The target is a YpoC-like domain-containing protein from the bacterium Litchfieldia salsa, and the sequence shown here may be only one domain of it.

Target sequence: MLEQETKFKIPSDFFHPLFFSCDANHLLKIEPDIKETLKSSPFIFDIAFISSHTDVLKPWEEQSTFFPLLMELWNDEKKELNALFKIRDRKKVKARMIKALGYYVQFLNWSNGQAVRELKNWQTSISNLNNKPINAVERLEFIIVKPDQYHSFIQLSQLFEESVKQYYKKLALRKK

The site lies on helices and the loops beside them. The helices supply F85, R90, E138, R139, E141, F142, Y150, H151, I154 and Q155, and the loops supply R88, N135, K146 and Q149. It is a mixed surface, with aromatic rings, acids and bases all close together.

The binder is a minibinder of 80 residues that folds into three helices. Helix 2, helix 3 and the loop between them face the target.

Starting binder: MPSPGKEARLREARALLAEFEAILREAEAGGDPERRKEVRNKYDYAKEQLELMENNPLADEDEVDGFIDHMKKSIEKARQ

Folding the sequences together gives this model.
Amino acid sequence: MLEQETKFKIPSDFFHPLFFSCDANHLLKIEPDIKETLKSSPFIFDIAFISSHTDVLKPWEEQSTFFPLLMELWNDEKKELNALFKIRDRKKVKARMIKALGYYVQFLNWSNGQAVRELKNWQTSISNLNNKPINAVERLEFIIVKPDQYHSFIQLSQLFEESVKQYYKKLALRKK
Amino acid sequence: MPSPGKEARLREARALLAEFEAILREAEAGGDPERRKEVRNKYDYAKEQLELMENNPLADEDEVDGFIDHMKKSIEKARQ
Repeated sequence: MLEQETKFKIPSDFFHPLFFSCDANHLLKIEPDIKETLKSSPFIFDIAFISSHTDVLKPWEEQSTFFPLLMELWNDEKKELNALFKIRDRKKVKARMIKALGYYVQFLNWSNGQAVRELKNWQTSISNLNNKPINAVERLEFIIVKPDQYHSFIQLSQLFEESVKQYYKKLALRKK
Repeated sequence: MPSPGKEARLREARALLAEFEAILREAEAGGDPERRKEVRNKYDYAKEQLELMENNPLADEDEVDGFIDHMKKSIEKARQ
């Protein structure tokens, strides 16, 4: 059986110290399973869209498929993070926090009907979103500076909860 | 009870919040509705986060130092 892999190079606008170091090789690929793709290849759907790949799903247009999967992944990270904080494994905490932060940045942009267009100038990008938590840029900046702190996990959890509540409330009102 | 070093840092954070409240009172007395809203939002956030920090037994001195640095930046922006 022959399977074809599509691999993506990271655009310079997506370089960011936490997500995509400009000094490291990053290979992202779309796998048959959407949940596994989201888990293993952060921002791949956004990068594909920015790179003009027309055969790739657009999560901001398929929110009913993608958002439950992001919530499952976020719930898995919460479980892992709670356990890691109890044993004070700061290196593993940092790695899981970076993954969880990626899920949130994707959710925030996709819930605004758009791709994540860049990570390089993320403060401006987030500031320009119409639907976001109060003080989102300042709160995200705290997390990005010290992702391995327990307080950063509390703040990320608050941001996620606020954004998810607003999204599903808005979705329920539209269905009436 | 927090350690003497952590308690000293929390006292500094409380003093910074009091300074932030003075900036908020100045903004509320001013005539710029956008500045009032922005400063109120930043102050309310700082106040809530300090309360969480004070009630967090897992926070060490390094975590409180990071929060103090972040609050100082917020105060500087609010003074504009």

The binding effects described below may be plausible, but they are only predictions, and the structures are computed too; nothing here is measured. Each step makes one or more edits to the current lead, which at first is the starting binder. Try to answer each question before reading on.

Step 1: does L58->Q reduce binding to the target?
Prediction: No, binding holds at about the same level, and the starting binder stays the current lead. L58 sits in the loop between helices 2 and 3, where it packs against the target's Y150. Q58 only grazes Y150, F85 and R88. Glutamine is more polar than leucine, which probably weakens the packing, but the loss seems to cost little here.

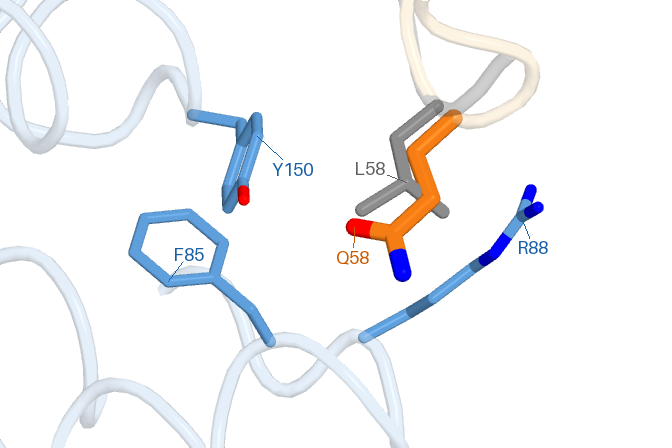
L58->Q in close-up, with the old side chain in gray, the new one in orange and the target's F85, R88 and Y150 in blue. Only one of the repeated predictions is pictured each time, with dashes for its possible hydrogen bonds; the text counts only contacts that most of the models share.

Step 2: does N41->K make the binder–target association less stable?
Prediction: Yes, association becomes less stable, so the current lead keeps N41. This helix 2 residue packs on the target's I134, and its backbone hydrogen-bonds to the target's N135. The model cannot place K41 reliably against the target. A likely reason is that lysine brings a positive charge to a spot where no acidic partner shows up in the contacts.

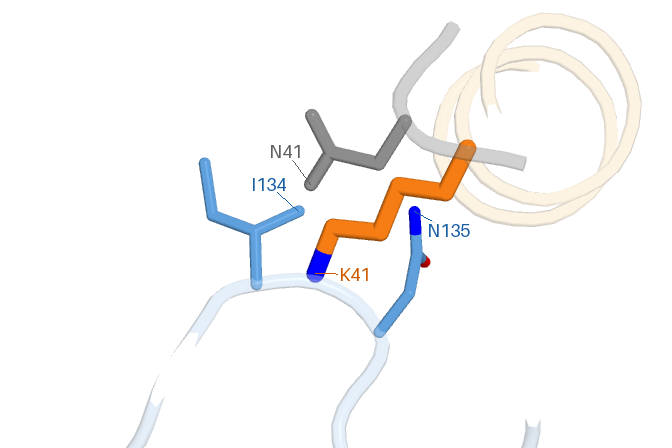
N41->K in close-up, with the target's I134 and N135.

Step 3: is G66->A an upgrade over the current lead for binding?
Prediction: Yes, it's an upgrade, and A66 is carried forward. G66, on helix 3, only skims the target's F142, while A66 packs against both F142 and K146. Elsewhere, the binder's D60 gains a salt bridge with the target's R90, and the backbone of D62 gains a hydrogen bond to Q149. Alanine's methyl group probably helps by giving F142 a small nonpolar surface to rest on.

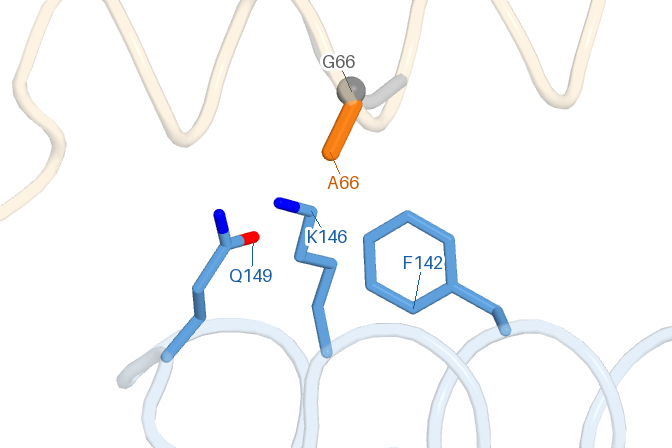
G66->A in close-up, with the target's F142, K146 and Q149.

Step 4: does L52->F + L58->M reduce binding to the target?
Prediction: No, it increases it, and both edits join the current lead. On helix 2, L52 makes only glancing contact with the target's H151, I154 and Q158, whereas F52 packs on Y150, H151 and I154. In the loop, L58 packs on Y150, and M58 reaches F85 as well. The binder's E63 and F67 also gain packing, on Y150 and H151 respectively, and H70 gains a hydrogen bond to E138. In exchange, Q49 loses its hydrogen bond to Q158 and N56 its packing on Y150. The larger aromatic ring at 52 probably suits this ring-rich patch, but the two edits arrive together and the gain cannot be divided between them.

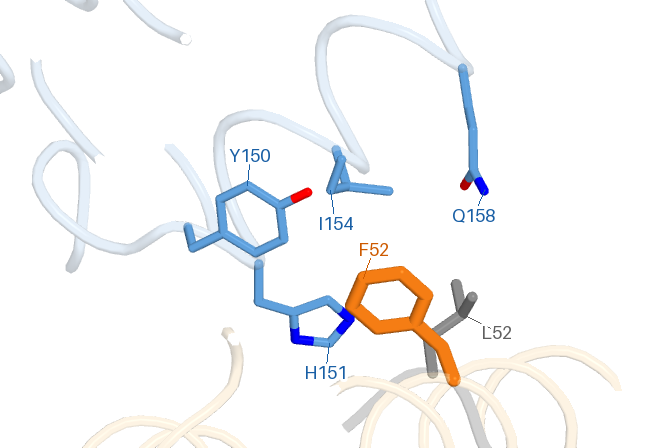
L52->F in close-up, with the target's Y150, H151, I154 and Q158.

Step 5: does D60->N + E63->Q make the binder–target association less stable?
Prediction: Yes, association becomes less stable, and the current lead keeps both acids. D60, in the loop, forms salt bridges with the target's R88 and R90; N60 has no lasting contact. E63, on helix 3, packs on Q149 and Y150, and its side chain hydrogen-bonds to the backbone of Y150 and H151. Q63 keeps only the Q149 packing and the bond to H151. M58 also loses its packing on F85. Both edits remove a negative charge, which probably matters beside the arginines, though this step cannot say which edit costs more.

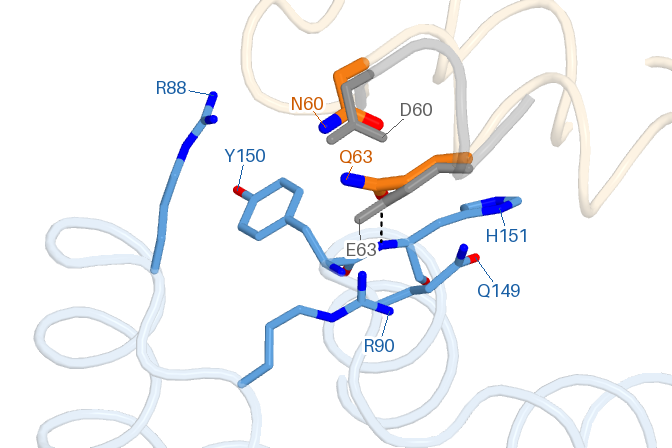
D60->N and E63->Q in close-up, with the target's R88, R90, Q149, Y150 and H151.

Step 6: is F52->P an upgrade over the current lead for binding?
Prediction: No, it's a large downgrade, and F52 stays. F52 packs on the target's Y150, H151 and I154 from helix 2, and P52 has no dependable position in the model. Proline is smaller and has no aromatic ring, so it probably cannot replace that packing.

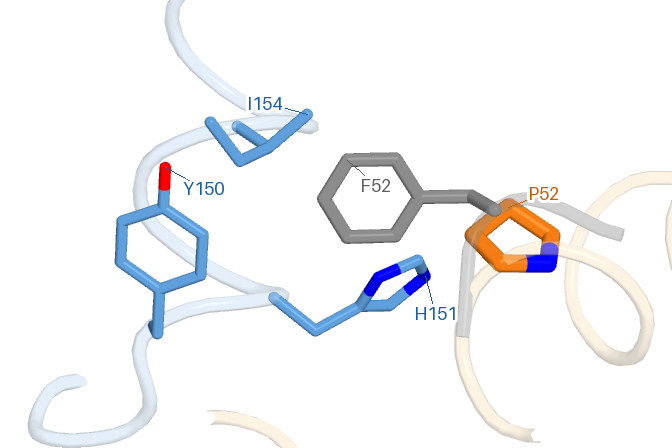
F52->P in close-up, with the target's Y150, H151 and I154.

Step 7: does D62->P reduce binding to the target?
Prediction: No, binding holds, and the current lead keeps D62. This residue is on helix 3, and its backbone hydrogen-bonds to the target's Q149. P62 merely brushes Q149. The lost bond appears to contribute little to the predicted binding.

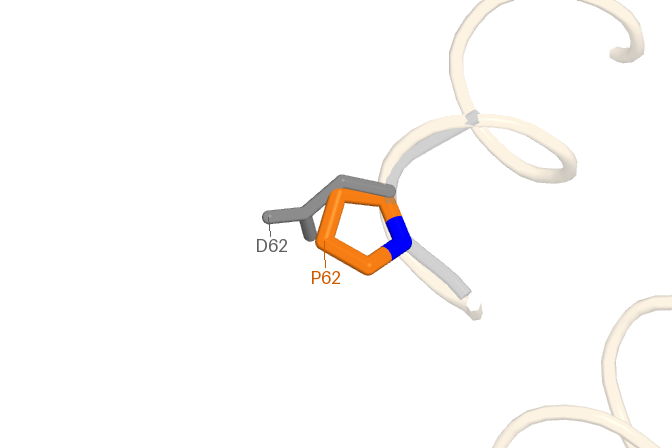
D62->P in close-up, with no target residue close enough to be drawn.

Step 8: does N41->L + Y45->F + F67->I make the binder–target association less stable?
Prediction: No, association becomes far more stable, and all three edits are carried forward. On helix 2, L41 keeps the backbone hydrogen bond to the target's N135 and packs on N135 instead of I134. Y45 packs on E138, R139 and Q155 and hydrogen-bonds to Q155; F45 gives up that bond but adds F142 and H151 to its packing. On helix 3, I67 still packs on F142 but no longer on H151. The binder's A66 gains packing on Q149, while Q49 loses a hydrogen bond to H151, M58 its packing on F85, and H70 its packing on E138. Less polar side chains at 41 and 45 may suit the site, but the three edits are not tested apart.

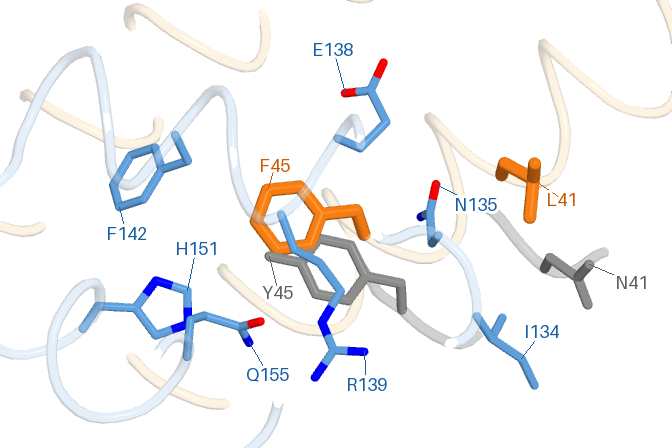
N41->L and Y45->F in close-up, with the target's I134, N135, E138, R139, F142, H151 and Q155.

Step 9: is R25->K an upgrade over the current lead for binding?
Prediction: No, it's a sideways move, and R25 stays. This helix 1 residue has no steady contact with the target, before or after the edit. Both side chains are also positively charged, so little change is expected.

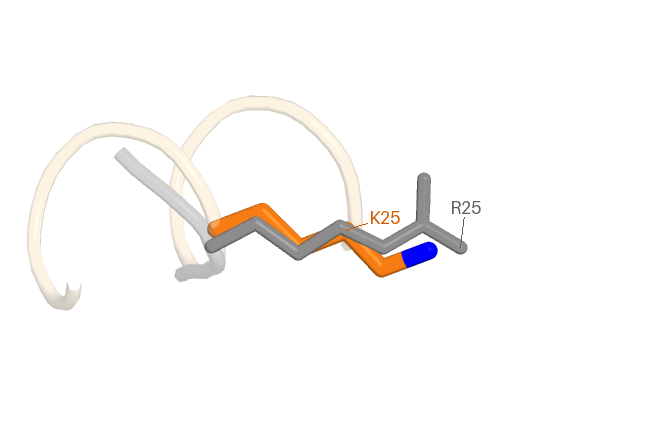
R25->K in close-up, with no target residue close enough to be drawn.

Step 10: does Q49->I + S74->H reduce binding to the target?
Prediction: Yes, it reduces it sharply, so Q49 and S74 stay. Yet I49, on helix 2, packs on the target's F142 as well as H151, where Q49 packs on H151 alone. On helix 3, H74 grazes E138 just as S74 does. The binder's M58 regains F85, H70 regains E138, and K73 gains a salt bridge with E141. Against that, L41 loses its backbone hydrogen bond to N135, and F45 its packing on H151 and Q155. With gains and losses this mixed, the contacts do not clearly explain so large a drop, nor which edit is responsible.

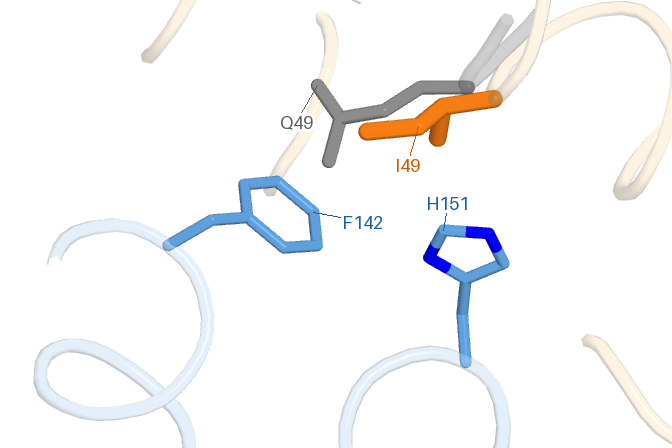
Q49->I in close-up, with the target's F142 and H151.

Step 11: does Y43->F make the binder–target association less stable?
Prediction: No, stability is about the same, and Y43 stays. Neither side chain at this helix 2 position makes steady contact with the target. The edit removes only a hydroxyl group, and no target residue appears to depend on it.

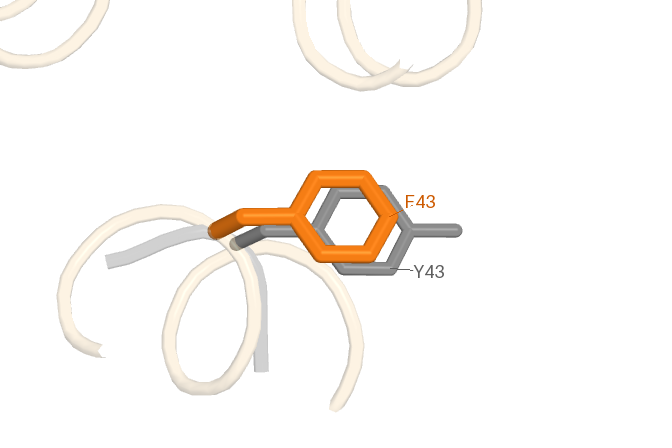
Y43->F in close-up, with no target residue close enough to be drawn.

Step 12: is H70->D an upgrade over the current lead for binding?
Prediction: No, it's a large downgrade, and H70 stays. From helix 3, H70 hydrogen-bonds to the target's E138 and packs on E141 and F142. D70 keeps only the F142 packing, and F45 loses its contact with H151. Aspartate is negatively charged, so it is probably repelled by the two nearby glutamates.

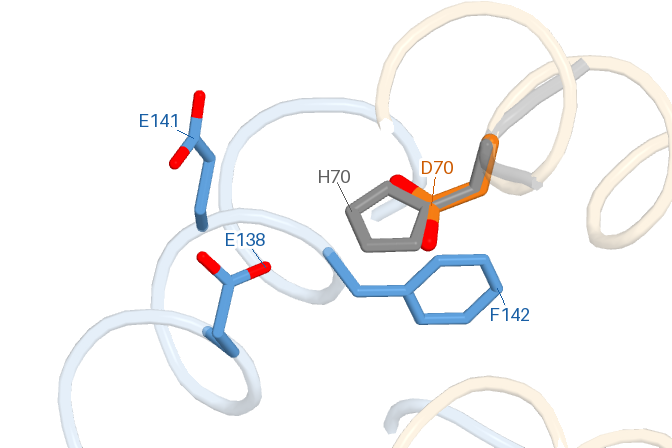
H70->D in close-up, with the target's E138, E141 and F142.

Step 13: does L41->F reduce binding to the target?
Prediction: No, binding holds, and the current lead keeps L41. Both side chains pack on the target's N135, and in both cases the backbone at 41 hydrogen-bonds to N135. Both are nonpolar, and the extra size of phenylalanine seems to bring no clear benefit.

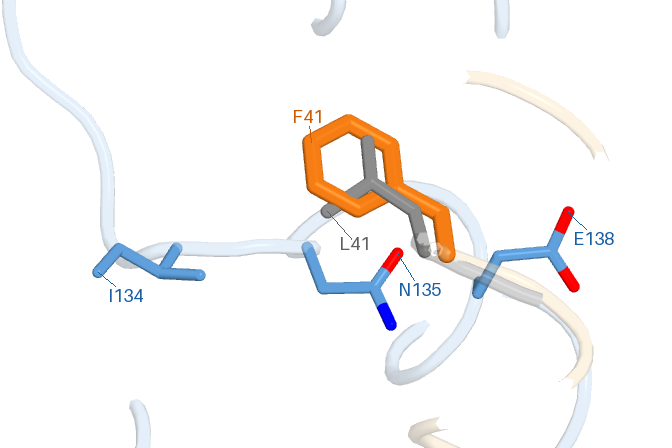
L41->F in close-up, with the target's I134, N135 and E138.

Step 14: does E63->A make the binder–target association less stable?
Prediction: Yes, association becomes far less stable, and E63 stays. Its side chain hydrogen-bonds to the backbone of the target's Y150 and H151 and packs on Q149 and Y150. A63 cannot be positioned with any confidence. Alanine has neither the charge nor the polar group needed for those bonds, which probably accounts for much of the loss.

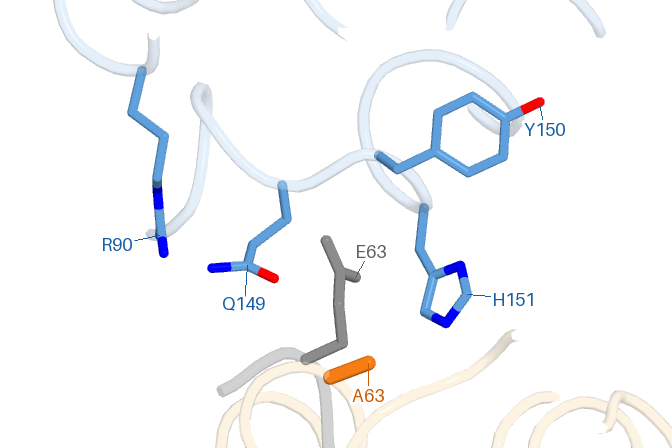
E63->A in close-up, with the target's R90, Q149, Y150 and H151.

Step 15: is Q49->S an upgrade over the current lead for binding?
Prediction: Yes, it's an upgrade, and S49 is carried forward. Q49 packs on the target's H151 from helix 2, while the smaller S49 hardly reaches it. The design therefore improves while losing contact at this position, and the listed contacts do not explain why.

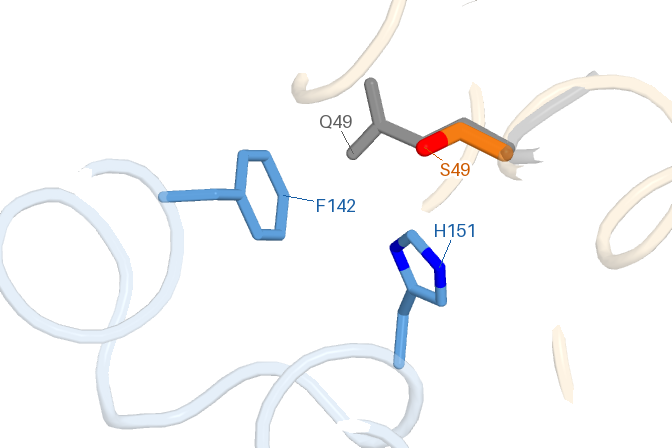
Q49->S in close-up, with the target's F142 and H151.

Step 16: does F20->L + K47->L + H70->F reduce binding to the target?
Prediction: Yes, it reduces it by a large margin, and none of the three is kept. Positions 20, on helix 1, and 47, on helix 2, have no steady target contact before or after. H70 hydrogen-bonds to the target's E138 and packs on F142, but F70 only skims E138. Elsewhere, K42 loses packing on E138, A66 on Q149, and K77 its salt bridge with E141. Position 70 shows the clearest local loss, but this step alone cannot assign the blame.

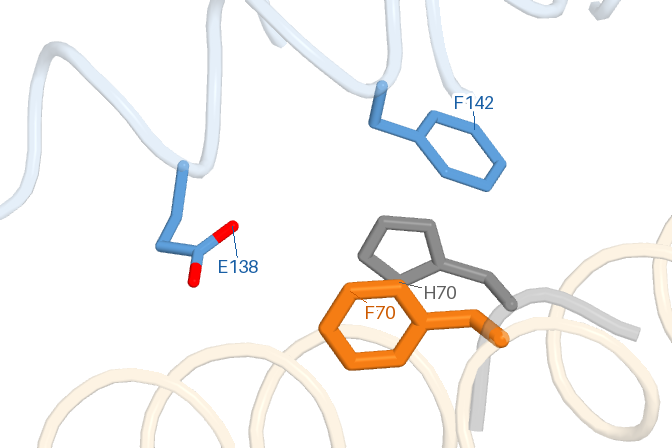
H70->F in close-up, from the step that also edits F20 and K47, with the target's E138 and F142.

Step 17: does H70->F make the binder–target association less stable?
Prediction: Yes, association becomes far less stable, and H70 stays. Made alone, this edit is enough for a large loss. F70 has no steady contact with the target, K42 loses both its salt bridge and its packing on E138, and F45 also lets go of E138. New contacts appear at L41, S49 and D62 but do not make up for this. Phenylalanine cannot form the hydrogen bond that histidine makes to E138, which is a probable part of the cause.

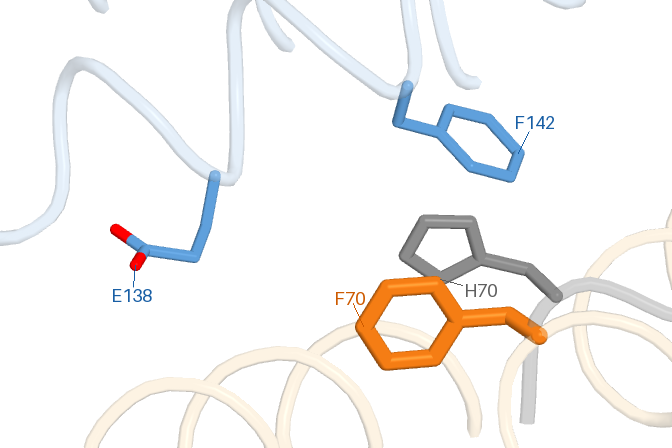
H70->F made alone, in close-up, with the target's E138 and F142.

The best design overall is the lead from step 15. It carries N41->L, Y45->F, Q49->S, L52->F, L58->M, G66->A and F67->I, and it is predicted to bind far better than the starting binder.

Final binder: MPSPGKEARLREARALLAEFEAILREAEAGGDPERRKEVRLKYDFAKESLEFMENNPMADEDEVDAIIDHMKKSIEKARQ

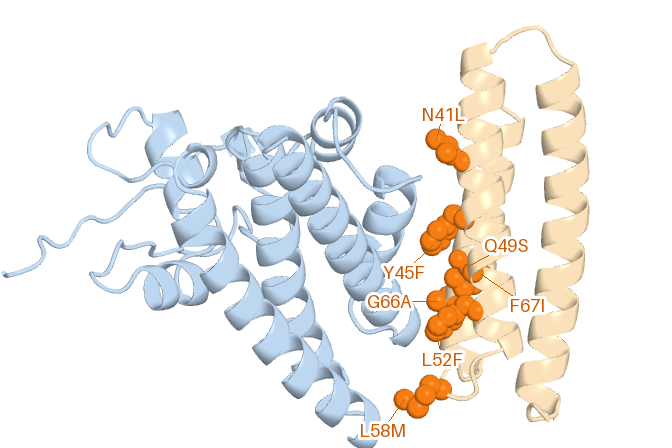
The whole final complex, with the target in pale blue, the binder in pale orange and the side chains that differ from the start as orange spheres.

What does this target want from a binder? The predictions favor a nonpolar face on helix 2, with acids and a histidine placed around it. At 41, leucine and phenylalanine do equally well, and lysine is best avoided. At 45 and 52, phenylalanine packs among the target's F142, Y150, H151 and I154. Proline at 52 is strongly disfavored, but the gains from F45 and F52 come alongside other edits, as does any gain from M58 in the loop. At 49, small serine is favored over glutamine; isoleucine appears only in a losing pair, so its own effect is unknown.

On helix 3, E63 is the acid to keep, since alanine there is costly even alone. D60 pairs with the target's R90, but its loss is tested only together with a change at 63. At 66, alanine is favored over glycine. H70 is the most demanding position: aspartate and phenylalanine each fail there alone, so the predictions favor a side chain that can both hydrogen-bond to E138 and pack on F142, without a negative charge. K42 and K77 form salt bridges with E138 and E141 and are never edited, so keeping them is a sensible default rather than a tested rule. Positions 25 and 43, away from the target, tolerate the mild swaps tried, and even proline at 62 changes little.